Mutating a nanobody against a Spiroplasma PPC domain protein

The starting design was a 113-residue nanobody modelled against a PPC domain-containing DNA-binding protein from an unclassified Spiroplasma.

Target sequence, possibly one domain of the protein: MKIKKMIGNKYALIIEKDEMIIKTLEQFAIKENIGMAQFQMIGAITNVTLGYIPKKSTDYVKKIFLEQYELLSTIGTIIWDEKDRNKPIIHCHTTFGNDNFNVIGGVIC

Starting nanobody: QVQLQESGGGLVQAGGSLRLSCAASGNTSGIKLMGWYRQAPGKEREFVAAIGSDDYTLYADSVKGRFTISRDNAKNTVYLQMNSLKPEDTAVYYCASIGLGYWGQGTQVTVSS

Folding the sequences together gives this model.
């Protein structure tokens, strides 16, 4: 990953090819000692796993998307669990487009 | 409230070694992930190393293989063993509770050529 700290507690982050979004953001939060943040991103993505928790379930229903997609609207938060502070919690919601201009969305896993 | 106190800094010649200590006191029950950061004159503070409660460790590329982070949970103390020191390692070294926002006051490390 490439990190540039900007004025006003803002960062520019480049997640490079073959880097996993969630793991990269976890390492970023540790390296910059981020206690709480919100983020947005764009770019191209492959091998993304989306999740959704059905009503009355505690488990994600997951789907893996192996092709290349355009990341259109992706937002999330970095927070820390008050009970377990060994790693941050990255909560990331996304929409992405395919080569037929269809849009797919969900929670990045 | 948590207080973090660094010690073990000093002047050392290039190629030498130092061991930094960070003692945590106060309400330490929520502190799981500890780390070291450093700031050289005229530069931004940068990450050095982190250690979790479950043997998790993370190192900056610039120190990997030369520095070792460890902890003694009975003493609430985190250590940074710094070997093969270079002049570029000259900085104030800060201990931190990662994610909780507690910082030590820093300890000076100076590596002479």
């Amino acid at each position: 990953m490439k990190i540039k700290k900007m004025i006003g507690n803002k960062y520019a982050l480049i997640i490079e090819k073959d880097e996993m979004i969630i793991k990269t953001l976890e390492q970023f939060a540790i390296k910059e000692n981020i206690g709480m943040a919100q983020f947005q991103m764009i770019g191209a993505i492959t091998n993304v796993t989306l999740g959704y928790i059905p009503k009355k379930s505690t488990d994600y229903v997951k789907k893996i998307f192996l092709e290349q997609y355009e990341l259109l609207s992706t937002i999330g938060t970095i927070i820390w669990d008050e009970k377990d502070r060994n790693k941050p919690i990255i909560h990331c919601h996304t929409t992405f487009g395919n080569d037929n201009f269809n849009v797919i969305g969900g929670v990045i896993c | 409230q948590v207080q973090l106190q660094e010690s073990g800094g000093g002047l050392v010649q290039a190629g030498g070694s130092l061991r930094l200590s960070c003692a945590a006191s106060g309400n330490t029950s929520g502190i799981k992930l500890m780390g070291w950061y450093r700031q050289a004159p005229g530069k931004e503070r940068e990450f050095v190393a982190a250690i979790g409660s479950d043997d998790y460790t993370l190192y900056a590329d610039s120190v990997k293989g030369r520095f070792t982070i460890s902890r003694d949970n009975a003493k609430n103390t985190v250590y940074l063993q710094m070997n093969s020191l270079k002049p570029e390692d000259t900085a104030v070294y800060y201990c931190a509770s990662i994610g909780l926002g507690y910082w030590g006051q820093g300890t000076q490390v100076t590596v002479s050529s």

All structures and effects described here were computed, and none was confirmed by experiment. Numbering is sequential along each chain, not an antibody scheme.

The nanobody sat against a target helix and nearby loops. Its Leu33, Phe47, Tyr56, Leu58 and Ile98 gathered around target Ile30 on the helix, with Leu33 and Ile98 also reaching target Trp80. Framework Tyr37 hydrogen-bonded to the backbone of target Ile30, CDR2 Ser53 to target Asn86, and the backbone of CDR3 Gly99 to target Asn33. All mutations were in the nanobody, and each mutant was built on and compared with the incumbent, the best design up to that point.

1. Threonine in place of Ser53, with asparagine in place of Asp54, was favored by the calculation. Thr53 kept serine's backbone and side-chain hydrogen bonds to target Asn86, while Asn54 packed against that residue, which aspartate had only grazed. A neutral amide may have settled there more easily than a charged carboxylate, though neither CDR2 mutation was tested alone. Both were carried forward.

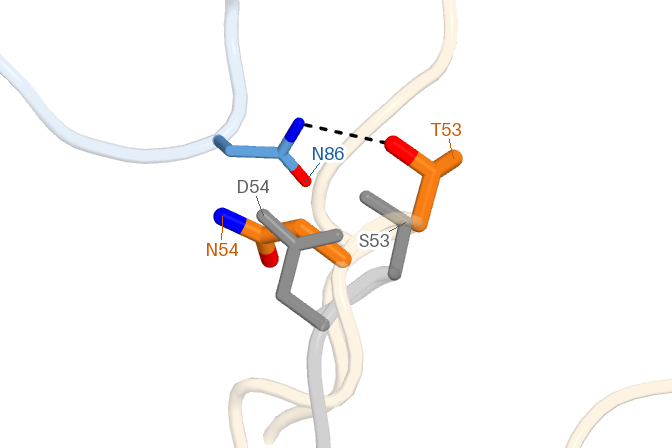
Threonine in place of Ser53 and asparagine in place of Asp54 beside target Asn86, with old side chains gray, new ones orange and the target blue. These views use one predicted model apiece and draw its polar contacts as dashes; only those that persist from model to model count as bonds in the text.

2. Tyrosine in place of Lys32, with methionine in place of Leu58, reduced predicted binding. In CDR1, Lys32 had rested on target Arg85 and Asn86; tyrosine lay along target Glu82 through Arg85 and hydrogen-bonded to the backbones of Glu82 and Lys83. Met58, like leucine, touched target Ile30. These contacts did not explain the decline, although flexible methionine may have cost more to hold in place. Neither mutation was kept.

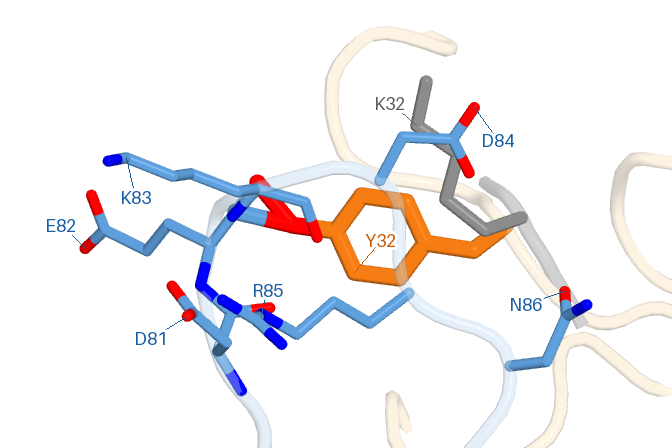
Tyrosine in place of Lys32, shown with target Asp81 through Asn86.

3. Isoleucine in place of Leu33, with proline in place of Leu58, was strongly disfavored by the calculation. Both leucines had packed against target Ile30, and Leu33 also against Trp80 and Asn86. The mutant could not be placed reliably, so its contacts were unknown. Isoleucine branches closer to the backbone and proline removes a backbone hydrogen-bond donor, so either could have distorted this hydrophobic surface.

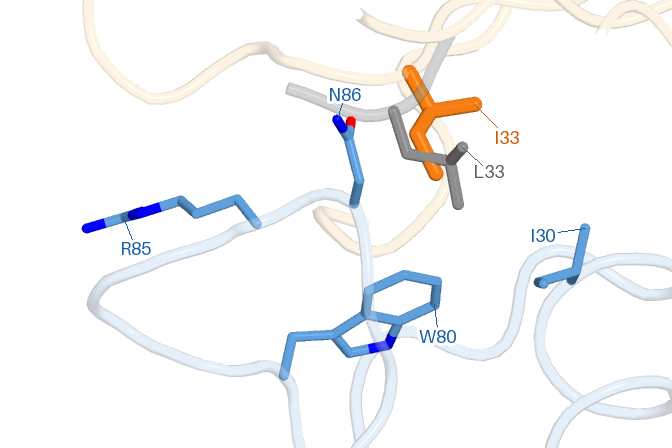
Isoleucine in place of Leu33, with target Ile30, Trp80, Arg85 and Asn86.

4. Tyrosine in place of Lys32, now with threonine in place of Ser97, was predicted to stabilize the complex. Tyr32 extended lysine's contacts to target Lys83 and Asp84, hydrogen-bonding to the Lys83 backbone. In CDR3, Thr97 made a backbone hydrogen bond to target Asn33, which serine had hardly reached, and nanobody Leu58 gained contact with target Gln27. Since the same tyrosine had appeared in mutant 2, the accompanying mutations probably made the difference. This pair joined the incumbent.

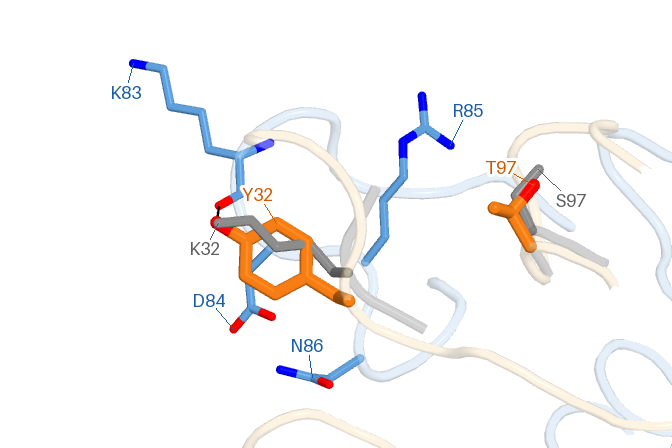
Tyrosine in place of Lys32 and threonine in place of Ser97, with target Lys83 through Asn86.

5. Lysine in place of Tyr32, with tyrosine in place of Gly52, left the nanobody much less likely to bind, by the model. No dependable arrangement of the complex emerged. Gly52 had only brushed target Asn86, but it adjoined the hydrogen-bonding Thr53. Earlier designs had accommodated Lys32, so crowding by a ring at position 52 was the likelier cause.

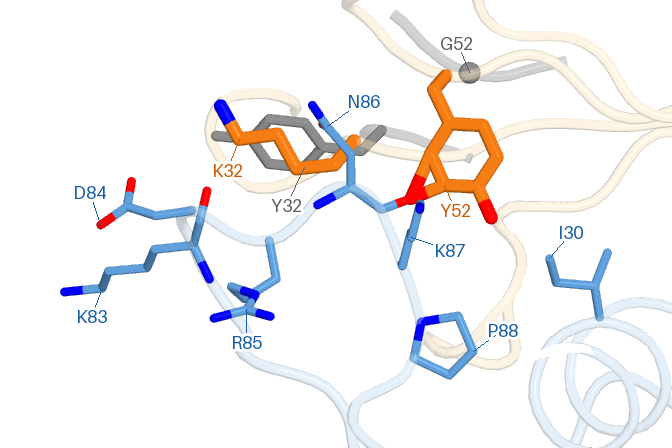
Lysine in place of Tyr32 and tyrosine in place of Gly52, with target Ile30 and Lys83 through Pro88.

6. With phenylalanine in place of Tyr32 and arginine in place of Gly99, predicted binding was reduced. Phe32 retained only the contacts with target Arg85 and Asn86. Arg99 preserved the backbone hydrogen bond to target Asn33 and reached Trp80, but brought its positive charge near target Arg85, which nanobody Leu100 no longer touched. Repulsion was a plausible contributor.

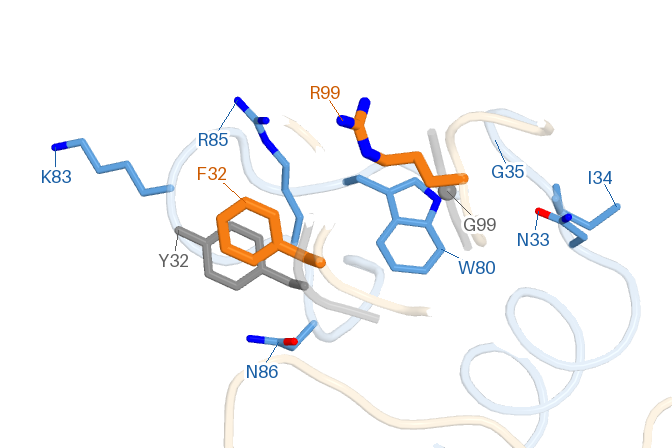
Phenylalanine in place of Tyr32 and arginine in place of Gly99, near target Asn33, Trp80, Arg85 and Asn86.

7. Phenylalanine in place of Tyr32, with isoleucine in place of Leu33, was predicted to destabilize the complex severely. Of tyrosine's target contacts, Phe32 kept just Arg85. Ile33 held on to target Ile30 and Trp80 but lost Asn86, and nanobody Leu58 parted from target Gln27. Together with mutant 3, this suggested that leucine's shape mattered at position 33, though neither mutant isolated it.

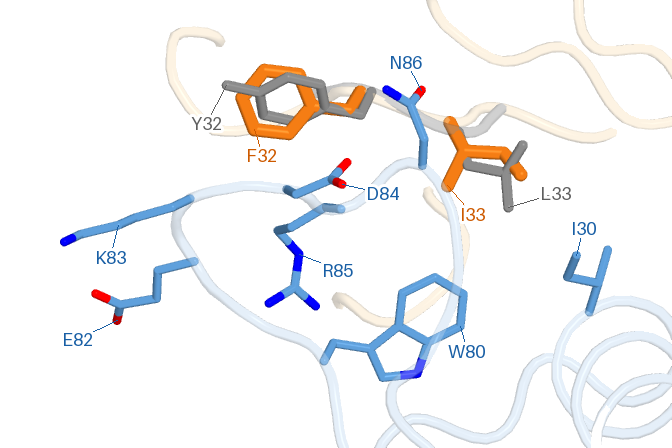
Phenylalanine in place of Tyr32 and isoleucine in place of Leu33, with target Ile30, Trp80 and Glu82 through Asn86.

8. Isoleucine in place of Thr53, with glutamate in place of Ile98, sharply reduced predicted binding, and the model found no convincing fit. Isoleucine lacked the hydroxyl with which Thr53 had bonded to target Asn86. Glutamate put a charge where Ile98 had met the hydrophobic target residues Ile30 and Trp80. Either the missing bond or the cost of burying a charge could have been responsible.

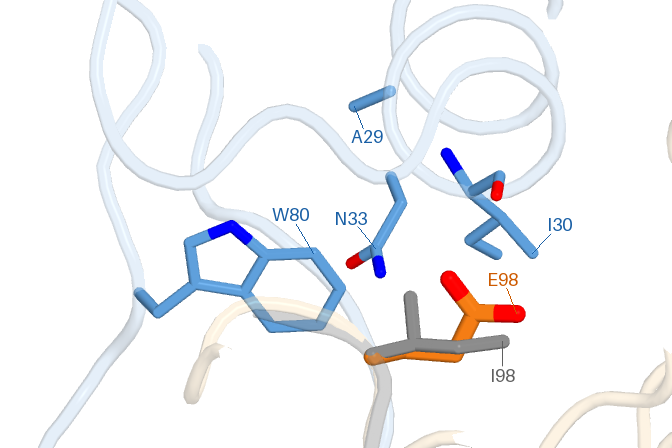
Glutamate in place of Ile98, with target Ala29, Ile30, Asn33 and Trp80.

9. Leucine in place of both Thr53 and Ile98 was heavily disfavored by the calculation, again without a trustworthy pose. Position 98 stayed hydrophobic this time, so buried charge could not be the explanation. Leu53 had no polar group to offer target Asn86, and the altered branching of Leu98 may have fitted target Ile30 and Trp80 poorly. The two effects could not be separated.

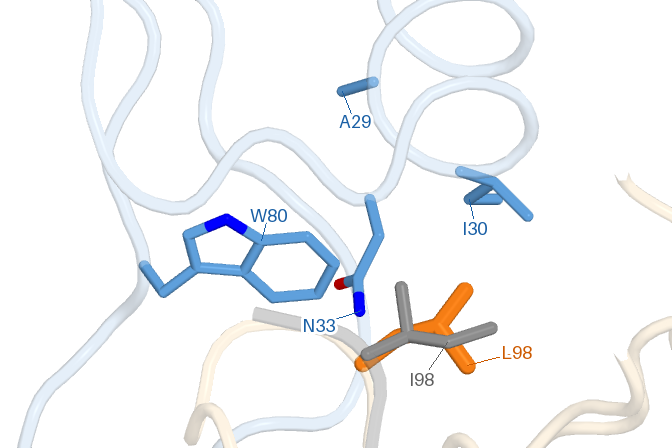
Leucine in place of Ile98, with target Ala29, Ile30, Asn33 and Trp80.

10. With aspartate in place of Leu58 and glutamate in place of Gly99, the mutant was far less likely to bind, by the model, and its placement was uncertain. Leu58 had covered target Gln27, Ile30 and Lys31, a helical surface that a short, charged side chain would probably cover badly. Glutamate may also have disturbed CDR3 where the Gly99 backbone had bonded to target Asn33.

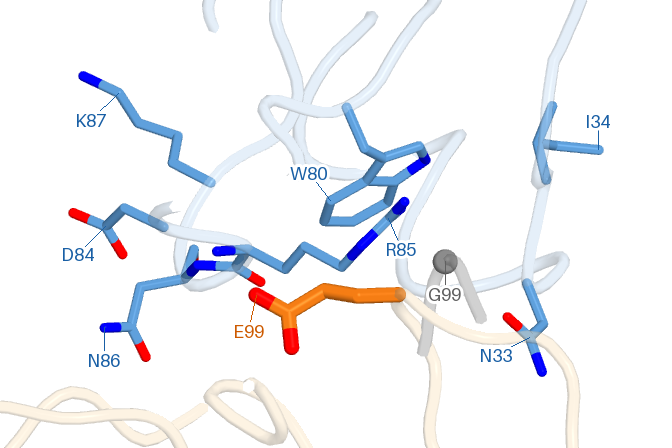
Glutamate in place of Gly99, overlaid on the incumbent's pose near target Asn33, Trp80 and Arg85.

11. Lysine in place of Gly52, on its own, greatly reduced predicted binding and gave no reliable complex. Glycine's contact with target Asn86 had been marginal, so its value probably lay in its small size or backbone freedom. That reading also fitted the tyrosine in mutant 5: two chemically different large side chains may each have kept CDR2 from approaching the target loop.

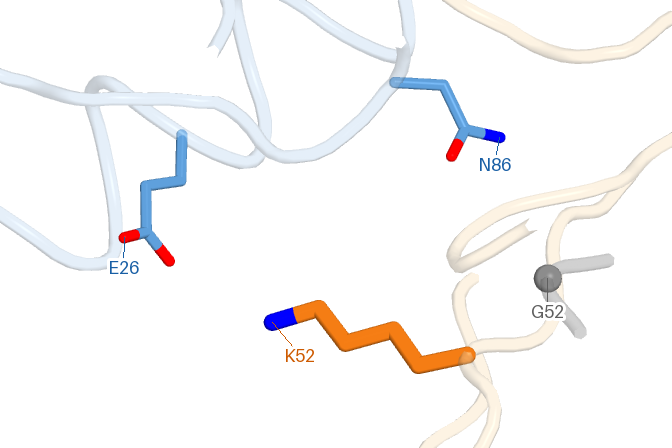
Lysine in place of Gly52, with target Glu26 and Asn86.

12. Histidine in place of Tyr32, with arginine in place of Leu58, was predicted to destabilize the complex greatly. His32 touched only target Arg85, and Arg58 gave up leucine's helix packing for a glancing contact with target Ile30. Nanobody Leu33 and Tyr56 both lost Ile30, Tyr56 met target Asn86 instead, and Phe47 lost target Lys31. The long, charged arginine may have pried the hydrophobic cluster off the helix.

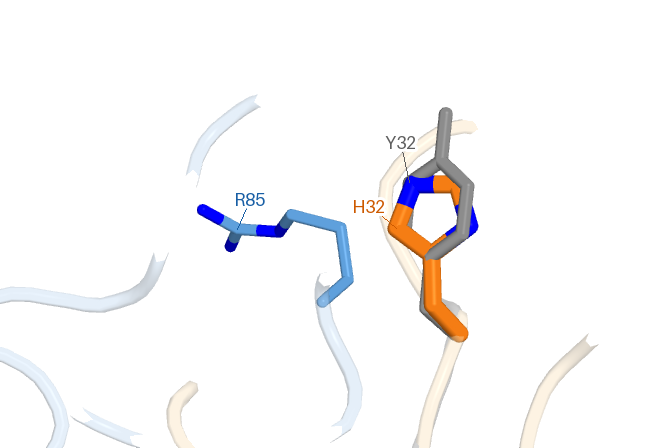
Histidine in place of Tyr32 beside target Arg85, with the incumbent overlaid on the mutant's pose.

13. Serine in place of Tyr32, with arginine in place of Ile98, was strongly disfavored by the calculation. The model settled on no credible pose. Serine removed the ring that had lain along target Lys83 through Asn86, but the more suggestive change was at position 98. As in mutant 8, a charged residue had replaced the hydrophobic partner of target Ile30 and Trp80.

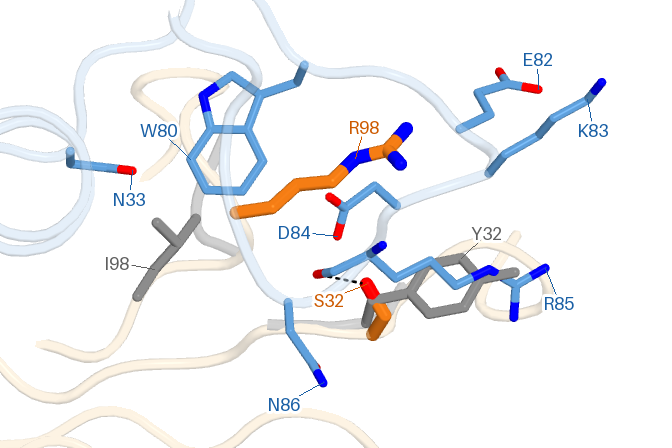
Serine in place of Tyr32 and arginine in place of Ile98, with target Asn33, Trp80 and Glu82 through Asn86.

14. Glycine in place of Tyr32, alone, improved predicted binding. Tyrosine's packing and its hydrogen bond to target Lys83 disappeared, and glycine merely skimmed target Arg85 and Asn86. However, the backbone of nanobody Gly30 now hydrogen-bonded to Arg85, and Leu33 formed a backbone-to-backbone bond with it. Removing the side chain apparently let the CDR1 main chain engage the target loop, outweighing the lost contacts. This mutant became the incumbent.

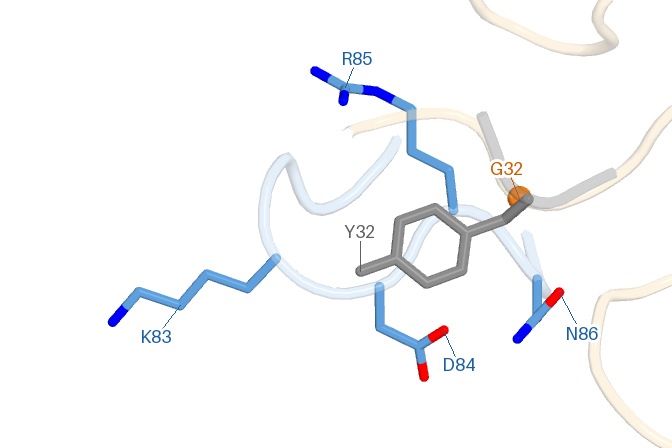
Glycine in place of Tyr32, with target Lys83 through Asn86.

15. Tryptophan in place of Tyr56, with serine in place of Leu100, left predicted binding essentially unchanged. Trp56 rested on target Ile30 as tyrosine had, while Ser100 nearly lost leucine's contact with target Arg85. Nanobody Thr53 gained packing against target Asn86, but Gly30 lost its bond to Arg85 and Leu58 left target Ile30 and Lys31. The contacts did not show why these losses cost so little. The incumbent stayed.

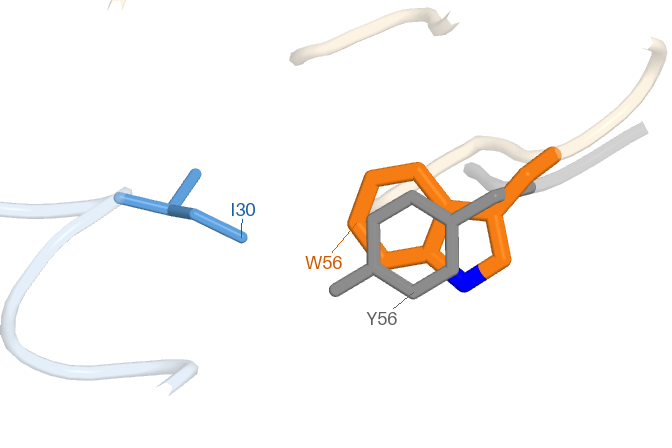
Tryptophan in place of Tyr56, beside target Ile30.

16. Tyrosine in place of both Gly30 and Gly99 made the nanobody less likely to bind, by the model. The two positions kept their backbone hydrogen bonds, to target Arg85 and Asn33 respectively. Tyr99 added packing against target Gly35, Trp80 and Arg85, while nanobody Tyr37 lost contact with Asn33. Replacing either glycine may have strained a loop more than the added packing repaid.

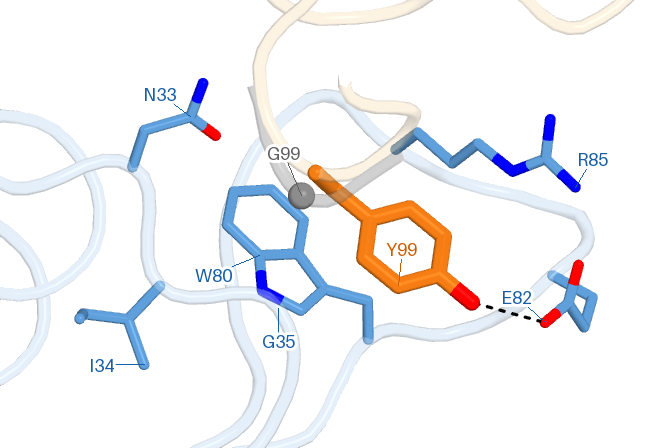
Tyrosine in place of Gly99, near target Asn33, Gly35, Trp80 and Arg85.

17. Asparagine in place of Thr53 was neither clearly favored nor disfavored by the calculation. Asn53 reproduced the backbone and side-chain hydrogen bonds to target Asn86, suggesting that an amide could serve as well as a hydroxyl here. Thr53 was retained.

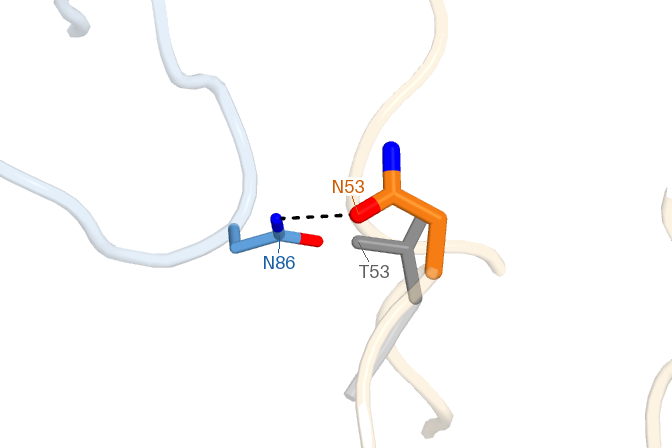
Asparagine in place of Thr53, beside target Asn86.

The best design overall was mutant 14, which carried glycine in place of Lys32, threonine in place of Ser53, asparagine in place of Asp54 and threonine in place of Ser97. Its predicted binding was greatly improved over the start, with moderate confidence in the modelled interface.

Final nanobody: QVQLQESGGGLVQAGGSLRLSCAASGNTSGIGLMGWYRQAPGKEREFVAAIGTNDYTLYADSVKGRFTISRDNAKNTVYLQMNSLKPEDTAVYYCATIGLGYWGQGTQVTVSS

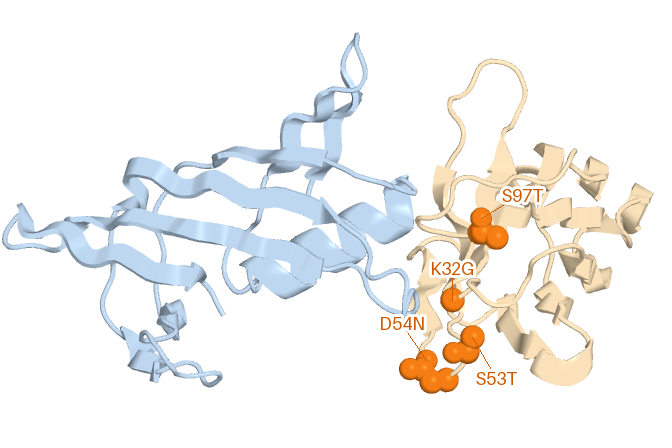
The whole final complex, with the target pale blue, the nanobody pale orange and side chains that differ from the start as orange spheres.

Against this target, the predictions favored a hydrophobic surface around target Ile30 and Trp80. Nanobody Leu33, Leu58 and Ile98 supplied it, supported by framework Tyr37 and Phe47 and an aromatic residue at position 56. Every mutant that altered position 33, 58 or 98 was disfavored, even with a conservative replacement, although each also carried a second mutation.

Around that surface, the predictions favored hydrogen bonds to the target's loops. Target Asn86 was matched by a small polar side chain at nanobody position 53, target Asn33 by the backbones of Thr97 and Gly99, and target Arg85 by the CDR1 backbone, with glycine preferred over tyrosine at position 32.

The clearest thing to avoid, by the model, was a large side chain at nanobody position 52. Paired mutations also argued against charge at 58 or 98, hydrophobic residues at 53 and replacing Gly99. Extra side-chain contacts were an unreliable guide to predicted binding here, and leaving room for the backbone sometimes appeared to count for more.